The target was a SUI1 homolog from the giant viruses of the Megamimivirinae, a protein translation factor, or possibly one domain of it.

Target sequence: MLNRIIYDPFNDGLDTEQHFEKIHIKTKQRTKTKSITIIENIPEKIDLKLFLKKLKYTFHCSGSIQQNYDDDSKFIQLSGDHRELVKNFLIKNSIVKESNIVMHGY

The binding site lay mostly on strands, with contributions from loops and a helix. The binder was an antibody Fv, numbered here sequentially along each chain.

Starting design: VH: QVQLVQSGAEVKKPGASVKVSCKASGYTFTSYPIHWVRQAPGQGLEWMGYIVPSKGKTKYNEKFRGKATMTSDTSASTAYMELSSLRSDDTAVYYCARIEEYTNLFAYWGQGTTVTVSS VL: DIVMTQSPSTLSASVGDRVTITCKASQDIDENLAWYQQKPGKAPKLLISDADDLESGVPSRFSGSGSGTEFTLTISSLQPDDFATYFCQQGNELPLTFGQGTKLEIK

Predicted starting complex, target first:
């Protein structure tokens, strides 16, 4: 009976990725003419104020850090539909891997 | 179409309690918190706190902790605020309010309930 | 607690005037600011959300601007119906706080 262990020397350190809560990016229609982008489950290691500041500057939009009424969790809310731009920003700046991003409302 | 209708004016003596009601219609009552805001005569607005009807979760402005108790009845689509141990400086108009979706800004207000505490 | 300071406390103006009311936050609130109109014996009415977003049904003579700590409400051509007290409110963090109000009196 042969037991084979497949070793992948390029797969070191991916263990942390498999258990992370994924970042959720979604769009909501706030009014008939206005939409918003909501970014939830942002890892605690990320400074929300600095992150929001960079997003507002990069996308030329307004935004805020908000708190869910149900559980007090924090999220970022941006004016307009920036779902794809936020995703690309996160990936481009190596903040999270694409596999840890969930896109909604497209 | 969203409407918040409050109970009528109350006159109370110091040391009594009062329970103000806020009946909601035109939306799903359990989907939004109900906030309470007071306005003393000739003065500005003070945020008192909120209740999340789906869970009964409350958050109070520390100024009103122990003074105000917020509850709700989801079967009646009604929020309540009870003020205990009334004093003359509790004389005010009390509003219930609901946020505009995805904000902490109040798009919908009840008509207000005047509570008068006379010595 | 975030302190919201309005100026002026009272403003007298004539019909047709352009008026400006200022609201200053004690710390950065981004654009998490509302403007309310309140007439005697009535509940506040939301005019502007998110510093500059005009609410549905509010006349276009009302406008808002600002970000961070300093905000303005402008009425471009004052009408008789605009006699009221105006409040700003920050929605950035708890406790939610209001400015002390500006009473707009029509001459």
């Amino acid at each position: 009976m042969l037991n084979r262990i497949i070793y992948d020397p390029f797969n070191d350190g991916l263990d942390t990725e498999q258990h992370f809560e994924k970042i959720h990016i979604k769009t909501k229609q706030r009014t008939k003419t206005k939409s918003i982008t909501i970014i939830e489950n942002i890892p605690e290691k990320i400074d929300l104020k600095l992150f929001l500041k960079k997003l507002k500057y990069t996308f030329h939009c307004s935004g805020s850090i908000q708190q869910n009424y149900d559980d007090d969790s924090k999220f970022i809310q941006l004016s307009g539909d920036h779902r794809e731009l936020v995703k690309n920003f996160l990936i481009k700046n190596s903040i999270v891997k694409e596999s840890n991003i969930v896109m909604h409302g497209y | 179409q969203v409407q918040l209708v409050q109970s009528g004016a109350e006159v109370k003596k110091p040391g009594a309690s009062v329970k103000v009601s806020c009946k909601a219609s035109g939306y799903t009552f359990t989907s939004y918190p109900i906030h309470w805001v007071r306005q003393a005569p000739g003065q500005g607005l003070e945020w008192m706190g909120y209740i999340v009807p789906s869970k009964g979760k409350t958050k109070y402005n520390e100024k009103f902790r122990g003074k105000a108790t917020m509850t709700s009845d989801t079967s009646a689509s009604t929020a309540y605020m009870e003020l205990s141990s009334l004093r003359s400086d509790d004389t005010a108009v009390y509003y219930c309010a609901r946020i505009e979706e995805y904000t902490n800004l109040f798009a919908y207000w009840g008509q207000g309930t005047t509570v008068t505490v006379s010595s | 607690d975030i302190v919201m300071t309005q100026s002026p406390s009272t403003l007298s103006a004539s019909v047709g005037d352009r008026v400006t009311i200022t609201c200053k936050a004690s710390q950065d609130i981004d654009e998490n600011l509302a403007w309310y109109q309140q007439k005697p014996g009535k509940a506040p009415k939301l005019l502007i959300s998110d510093a500059d977003d005009l609410e549905s049904g509010v006349p276009s003579r009302f406008s808002g601007s600002g970000s961070g700590t300093e905000f303005t409400l402008t009425i471009s051509s004052l009408q008789p119906d605009d006699f009221a007290t105006y409040f700003c409110q920050q929605g950035n963090e708890l406790p939610l706080t209001f400015g002390q109000g500006t009473k707009l009196e029509i001459k």

At the outset, the heavy chain surrounded target Tyr69 and reached across to target Ile36 and Ile38, while light-chain aspartates met target Arg30, Lys34 and Lys56. All structures and effects described here were predicted by models, and none was tested experimentally. Each step was made on, and compared with, the best design so far.

Under heavy-chain E101D + light-chain D53P, the predicted affinity hardly moved. Heavy-chain Asp101 gained a salt bridge to target Lys28, while light-chain Pro53 kept its packing against target Lys34 but lost the charge pairing. Heavy-chain Tyr102 added contacts, and heavy-chain Glu100 lost its bridge to target Arg30. Gains and losses may have cancelled, and neither substitution was kept.

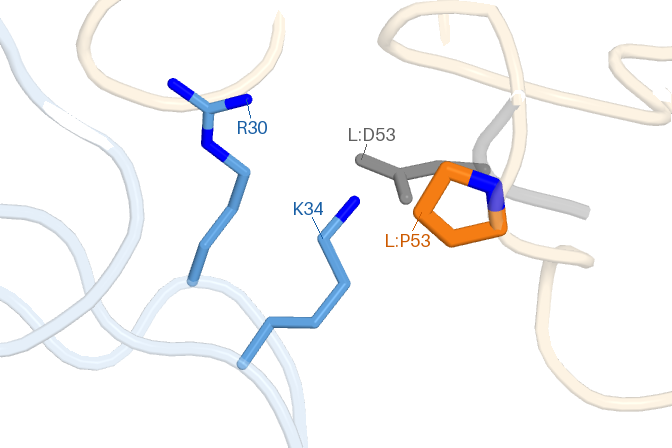
Light-chain D53P is shown near target Arg30 and Lys34, with the old side chain gray, the new one orange and target residues blue. Here and below, any dashes link polar atoms that lie close in one sampled model; some don't hold up in repeat predictions, and the text doesn't count them.

With heavy-chain T103S, the target was expected to be held about as tightly. Threonine had only grazed target Arg30 and Tyr69, so its methyl group probably contributed little. The bridge from heavy-chain Glu100 vanished again without evident cost. Threonine stayed.

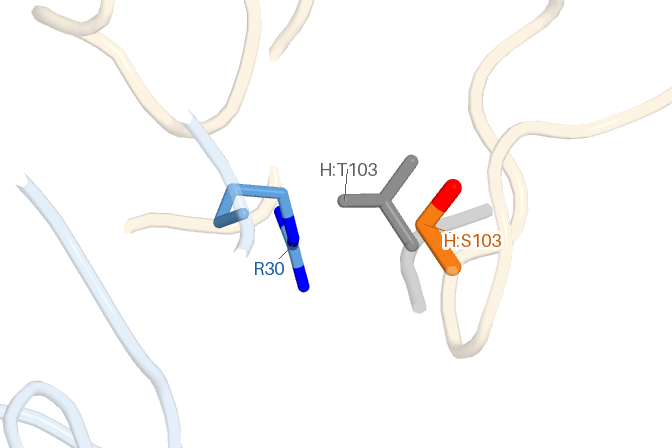
Heavy-chain T103S is shown beside target Arg30.

Predicted affinity after heavy-chain K57M was reduced. This CDR-H2 lysine had hydrogen-bonded to the backbone of target Tyr69, rested against target Asp70 and formed a salt bridge with target Asp72. Methionine retained only the packing, which suggested that the charged tip mattered on this acidic loop.

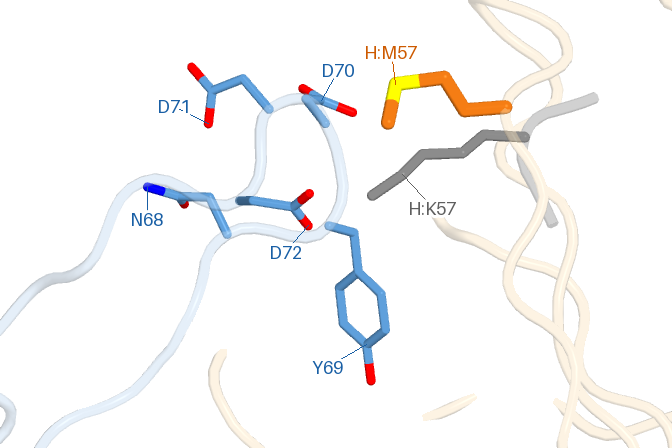
Heavy-chain K57M is shown with target residues Asn68 through Asp72.

With light-chain S49R, the modelled interaction was essentially undisturbed. At this framework position, arginine merely brushed target Arg30, as serine had. A new bridge between light-chain Asp52 and target Lys34 came alongside lost heavy-chain contacts with target Arg30, Asp70 and Gln77. The substitution was not kept.

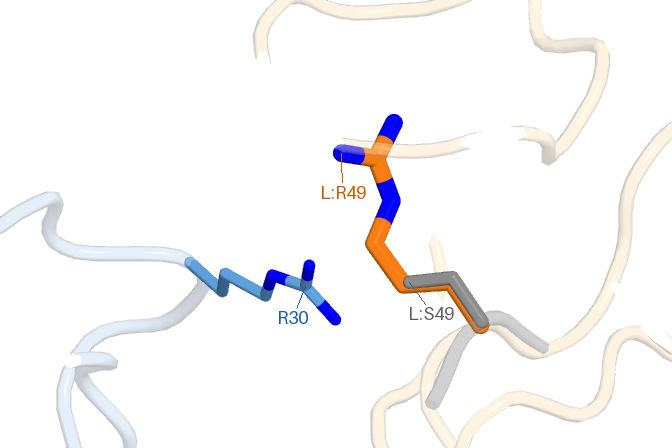
Light-chain S49R is shown near target Arg30, with the old binder laid onto the new pose.

Predicted binding under heavy-chain K57W was severely impaired, and the complex could not be modelled reliably. Tryptophan could not replace lysine's salt bridge to target Asp72, and its rigid bulk may explain why it fared worse than flexible methionine.

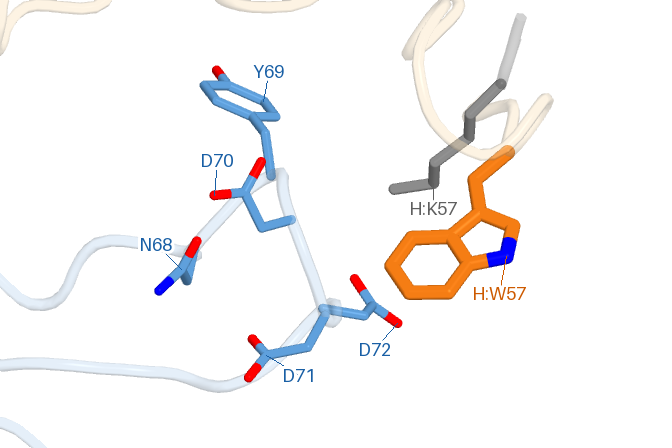
Heavy-chain K57W is shown with target residues Asn68 through Asp72.

With heavy-chain N104K present, the binder's hold was predicted to loosen. This CDR-H3 asparagine had hydrogen-bonded to target Gln66 and Tyr69, whereas lysine bonded only to Gln66. Elsewhere the heavy chain gained a bridge to target Lys28 but lost bonds to target Arg30 and Gln77. A short amide, able to donate and accept hydrogen bonds, seemed the better fit.

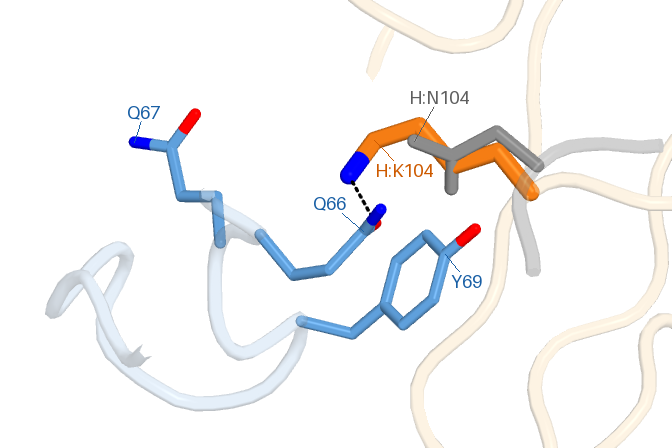
Heavy-chain N104K is shown with target Gln66, Gln67 and Tyr69.

Under heavy-chain Y50M, the computed affinity moved sharply downward. The CDR-H2 tyrosine had lain against target Tyr69, and the variant had no dependable placement. Methionine is hydrophobic but lacks a flat ring, so greasiness alone was apparently insufficient.

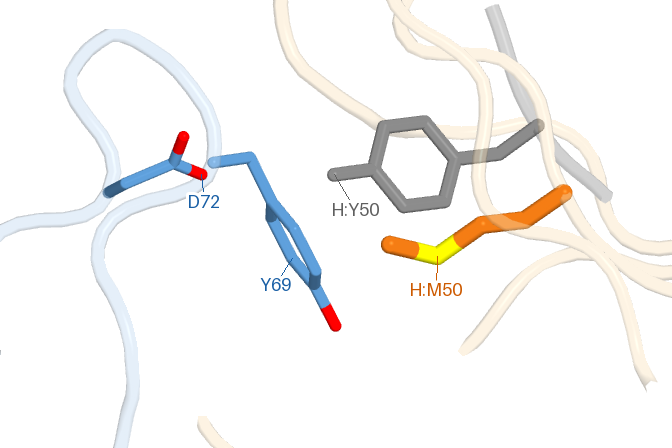
Heavy-chain Y50M is shown beside target Tyr69 and Asp72.

With heavy-chain K55H, the target was expected to be held more weakly. Histidine preserved the packing against target Asp70 and gained a hydrogen bond to the backbone of target Tyr69, but heavy-chain Lys57 lost its own bond to that backbone. The new bond was thus only an exchange, probably at the price of positive charge near an acidic surface.

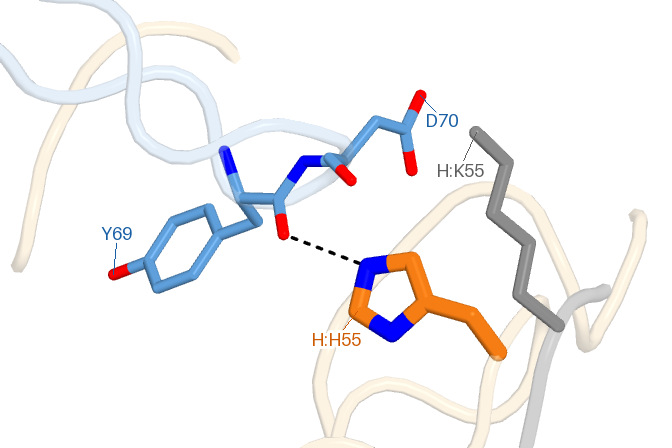
Heavy-chain K55H is shown beside target Tyr69 and Asp70.

Modelled affinity after heavy-chain I99Y was reduced. Both side chains at this CDR-H3 position pressed against target Tyr69. Heavy-chain Glu100 lost its bridge to target Arg30, but earlier steps had tolerated that, so the contacts did not readily explain the decline.

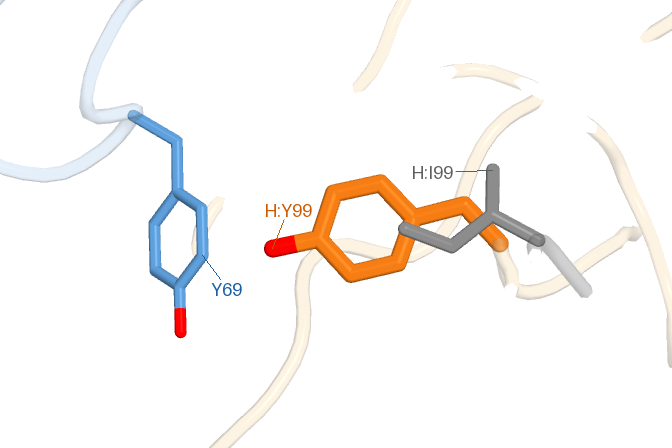
Heavy-chain I99Y is shown next to target Tyr69.

Owing to heavy-chain Y50E, the predicted interaction was badly undermined, and no trustworthy arrangement emerged. Glutamate removed the ring that had met target Tyr69 and put a negative charge near target Asp72. Since neutral methionine had also fared badly, loss of the ring was the simplest shared explanation.

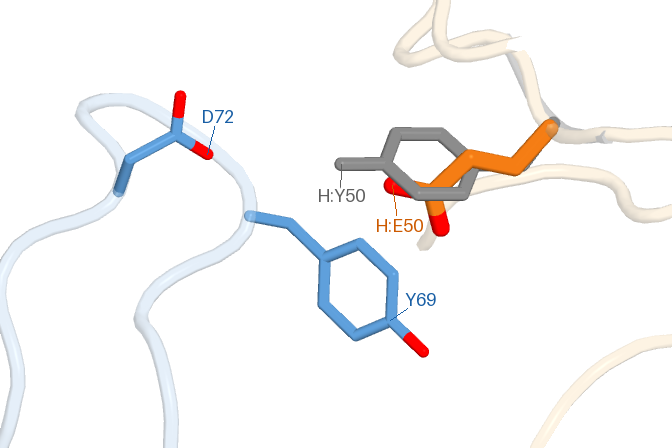
Heavy-chain Y50E is shown with target Tyr69 and Asp72, the variant laid onto the earlier design's pose.

Computed binding under light-chain S49P was roughly preserved. The binder shifted, and proline settled against target Thr31, whereas serine had skimmed target Arg30. Salt bridges from heavy-chain Glu100 and light-chain Asp53 disappeared, perhaps offsetting the new packing. The starting sequence remained the best design so far.

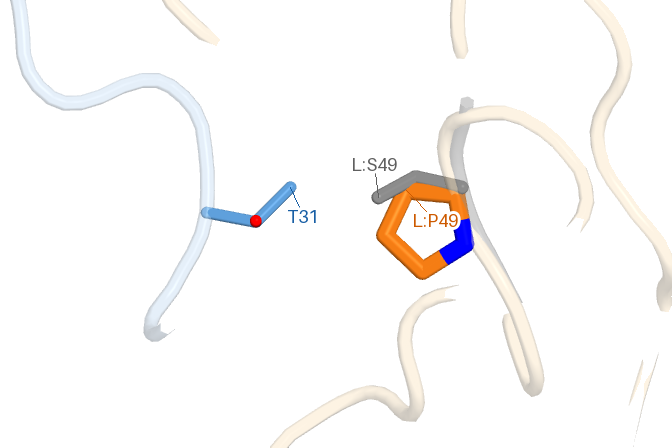
Light-chain S49P is shown near target Thr31, with the old binder laid onto the new pose.

With heavy-chain Y32F present, the binder's hold was predicted to tighten. Neither residue at this CDR-H1 position touched the target consistently, although light-chain Asp52 now bridged to target Lys34 and light-chain Asp53 met target Thr31. Removing the hydroxyl may have acted indirectly, but the contacts did not reveal how. The substitution was carried forward.

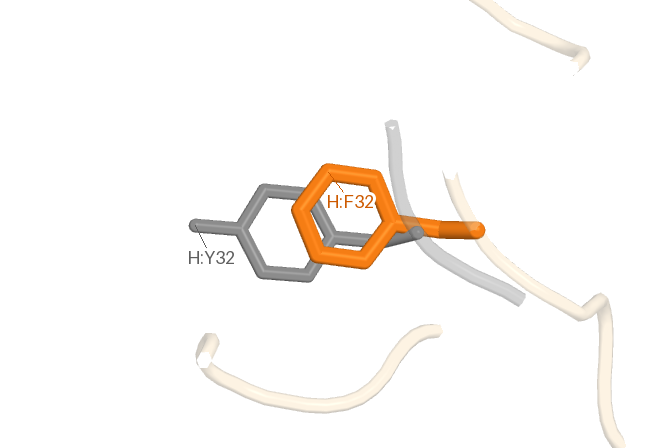
Heavy-chain Y32F is shown with no target residue close enough to draw.

Under heavy-chain P33E + E101D, the predicted affinity fell steeply, leaving no reliable structure to inspect. Heavy-chain Pro33 had packed against target Tyr69, while heavy-chain Glu101 had scarcely reached target Arg30. A carboxylate beside the target's ring was a plausible cause, especially as E101D had appeared in a tolerated pair, but neither substitution was tested alone.

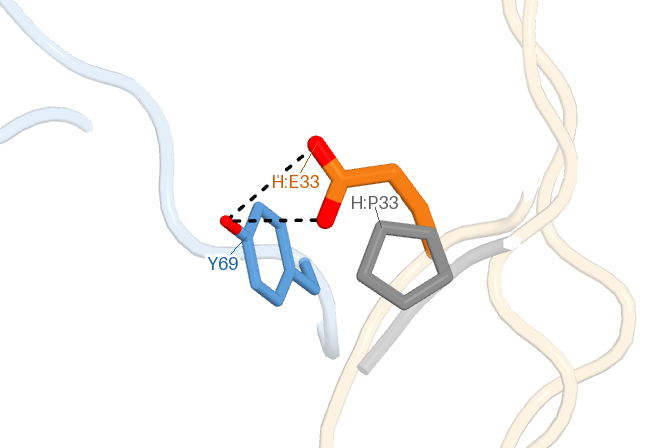
Heavy-chain P33E is shown next to target Tyr69.

With light-chain D30S, the target was expected to be held more tightly. This CDR-L1 aspartate, originally paired with target Lys56, by now lay against target Ser62 and Gly63 and hydrogen-bonded to the latter's backbone. Serine kept that bond, and light-chain Asp28 picked up a bridge to target Lys56. A small neutral side chain may have suited the backbone contact while letting its neighbor supply the charge. This became the best design so far.

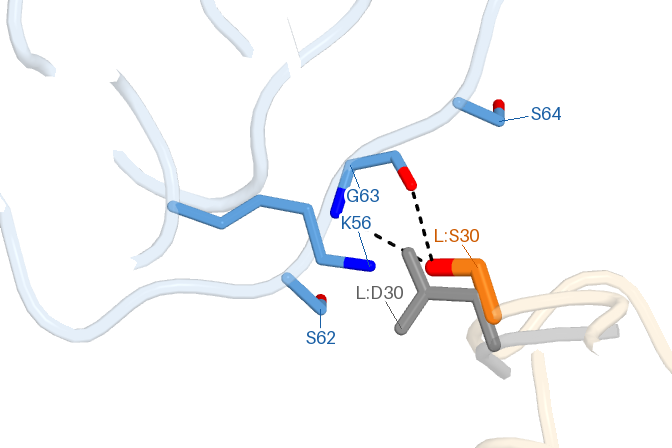
Light-chain D30S is shown with target Lys56, Ser62, Gly63 and Ser64.

Predicted affinity after heavy-chain E100Q + light-chain L94I was improved. Heavy-chain Glu100 had by then only a glancing contact with target Arg30, whereas glutamine both hydrogen-bonded to it and packed against it. Light-chain position 94, in CDR-L3, made no lasting target contact before or after. The amide offered the more visible explanation, but the two effects could not be separated, and both substitutions were kept.

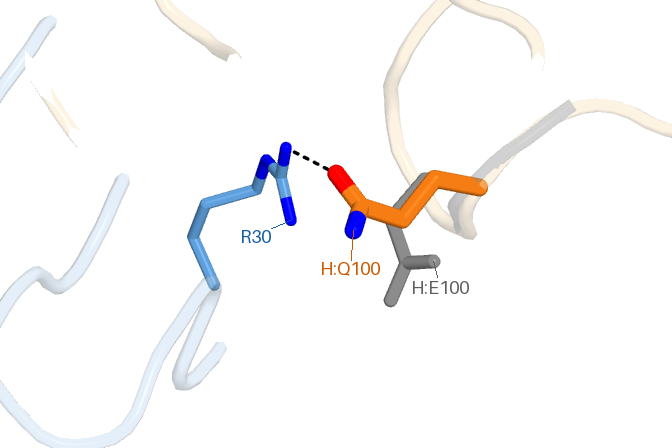
Heavy-chain E100Q is shown beside target Arg30.

Owing to heavy-chain Y102T + light-chain E31D, the modelled interaction was greatly undermined. Heavy-chain Tyr102 had covered target Lys28, Ile36 and Ile38. Threonine kept the backbone hydrogen bond to target Gln77 but no longer reached Ile38. It also bonded to target Arg30, which lost its hydrogen bond with heavy-chain Gln100 and its packing with heavy-chain Thr103. Light-chain Asp31 retained glutamate's bond to target Ser62, so the missing ring was the likelier cause, though it was not isolated.

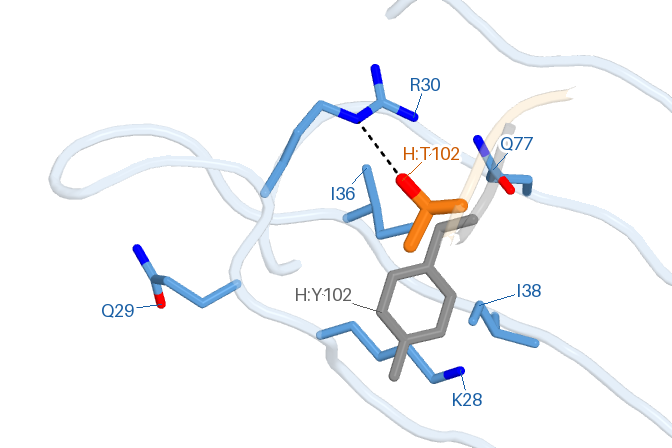
Heavy-chain Y102T is shown with target Lys28, Arg30, Ile36, Ile38 and Gln77.

Predicted binding under heavy-chain I99Y, now tried on the updated design, was severely impaired. Tyrosine again contacted target Tyr69 as isoleucine had, leaving the loss unexplained by contacts. Crowding by the larger ring would fit both attempts.

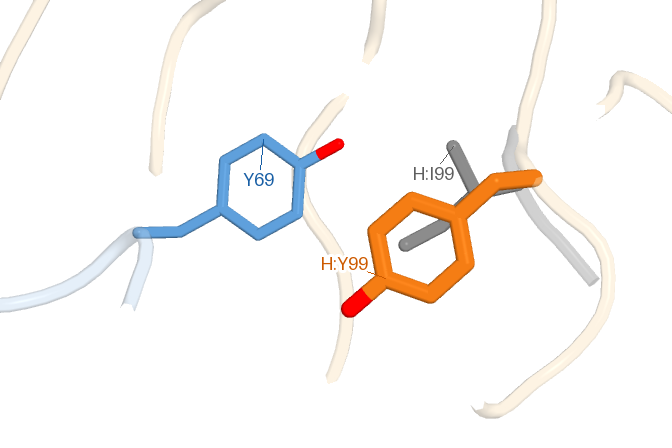
Heavy-chain I99Y is shown against target Tyr69.

The best design overall combined heavy-chain Y32F + E100Q with light-chain D30S + L94I. It was predicted to bind far better than the start, and its interface was modelled with confidence.

Final design: VH: QVQLVQSGAEVKKPGASVKVSCKASGYTFTSFPIHWVRQAPGQGLEWMGYIVPSKGKTKYNEKFRGKATMTSDTSASTAYMELSSLRSDDTAVYYCARIQEYTNLFAYWGQGTTVTVSS VL: DIVMTQSPSTLSASVGDRVTITCKASQDISENLAWYQQKPGKAPKLLISDADDLESGVPSRFSGSGSGTEFTLTISSLQPDDFATYFCQQGNEIPLTFGQGTKLEIK

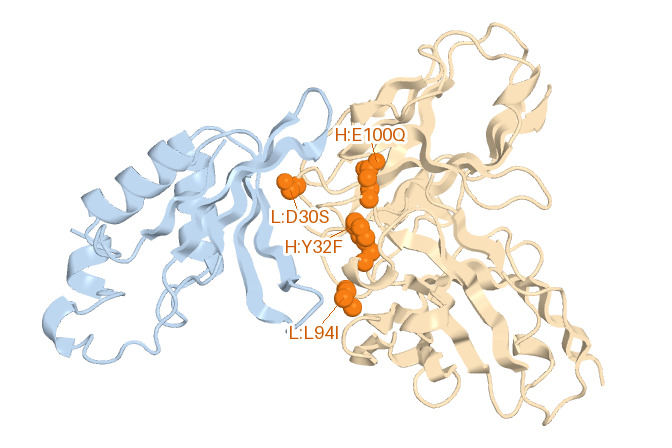
The final complex is shown with the target pale blue, the binder pale orange and the side chains that differ from the start as orange spheres.

Above all, the predictions favored a close-fitting pocket for target Tyr69, built from heavy-chain Pro33, His35, Tyr50, Val52, Ile99 and Asn104, with an aromatic ring at 50, an aliphatic side chain at 99 and a short amide at 104. Beside it, heavy-chain Lys55, Lys57 and Lys59 complemented target Asp70 and Asp72. On the strands, the preferred design laid heavy-chain Tyr102 across target Ile36 and Ile38 and set heavy-chain Gln100 against target Arg30. Light-chain Asp28, Asp50, Asp52 and Asp53 answered the target's basic residues, while serine was favored at light-chain position 30 and phenylalanine at heavy-chain position 32. The predictions argued against removing the contacting rings, replacing heavy-chain Lys55 or Lys57 with uncharged residues, or bringing extra bulk or charge into the pocket around target Tyr69.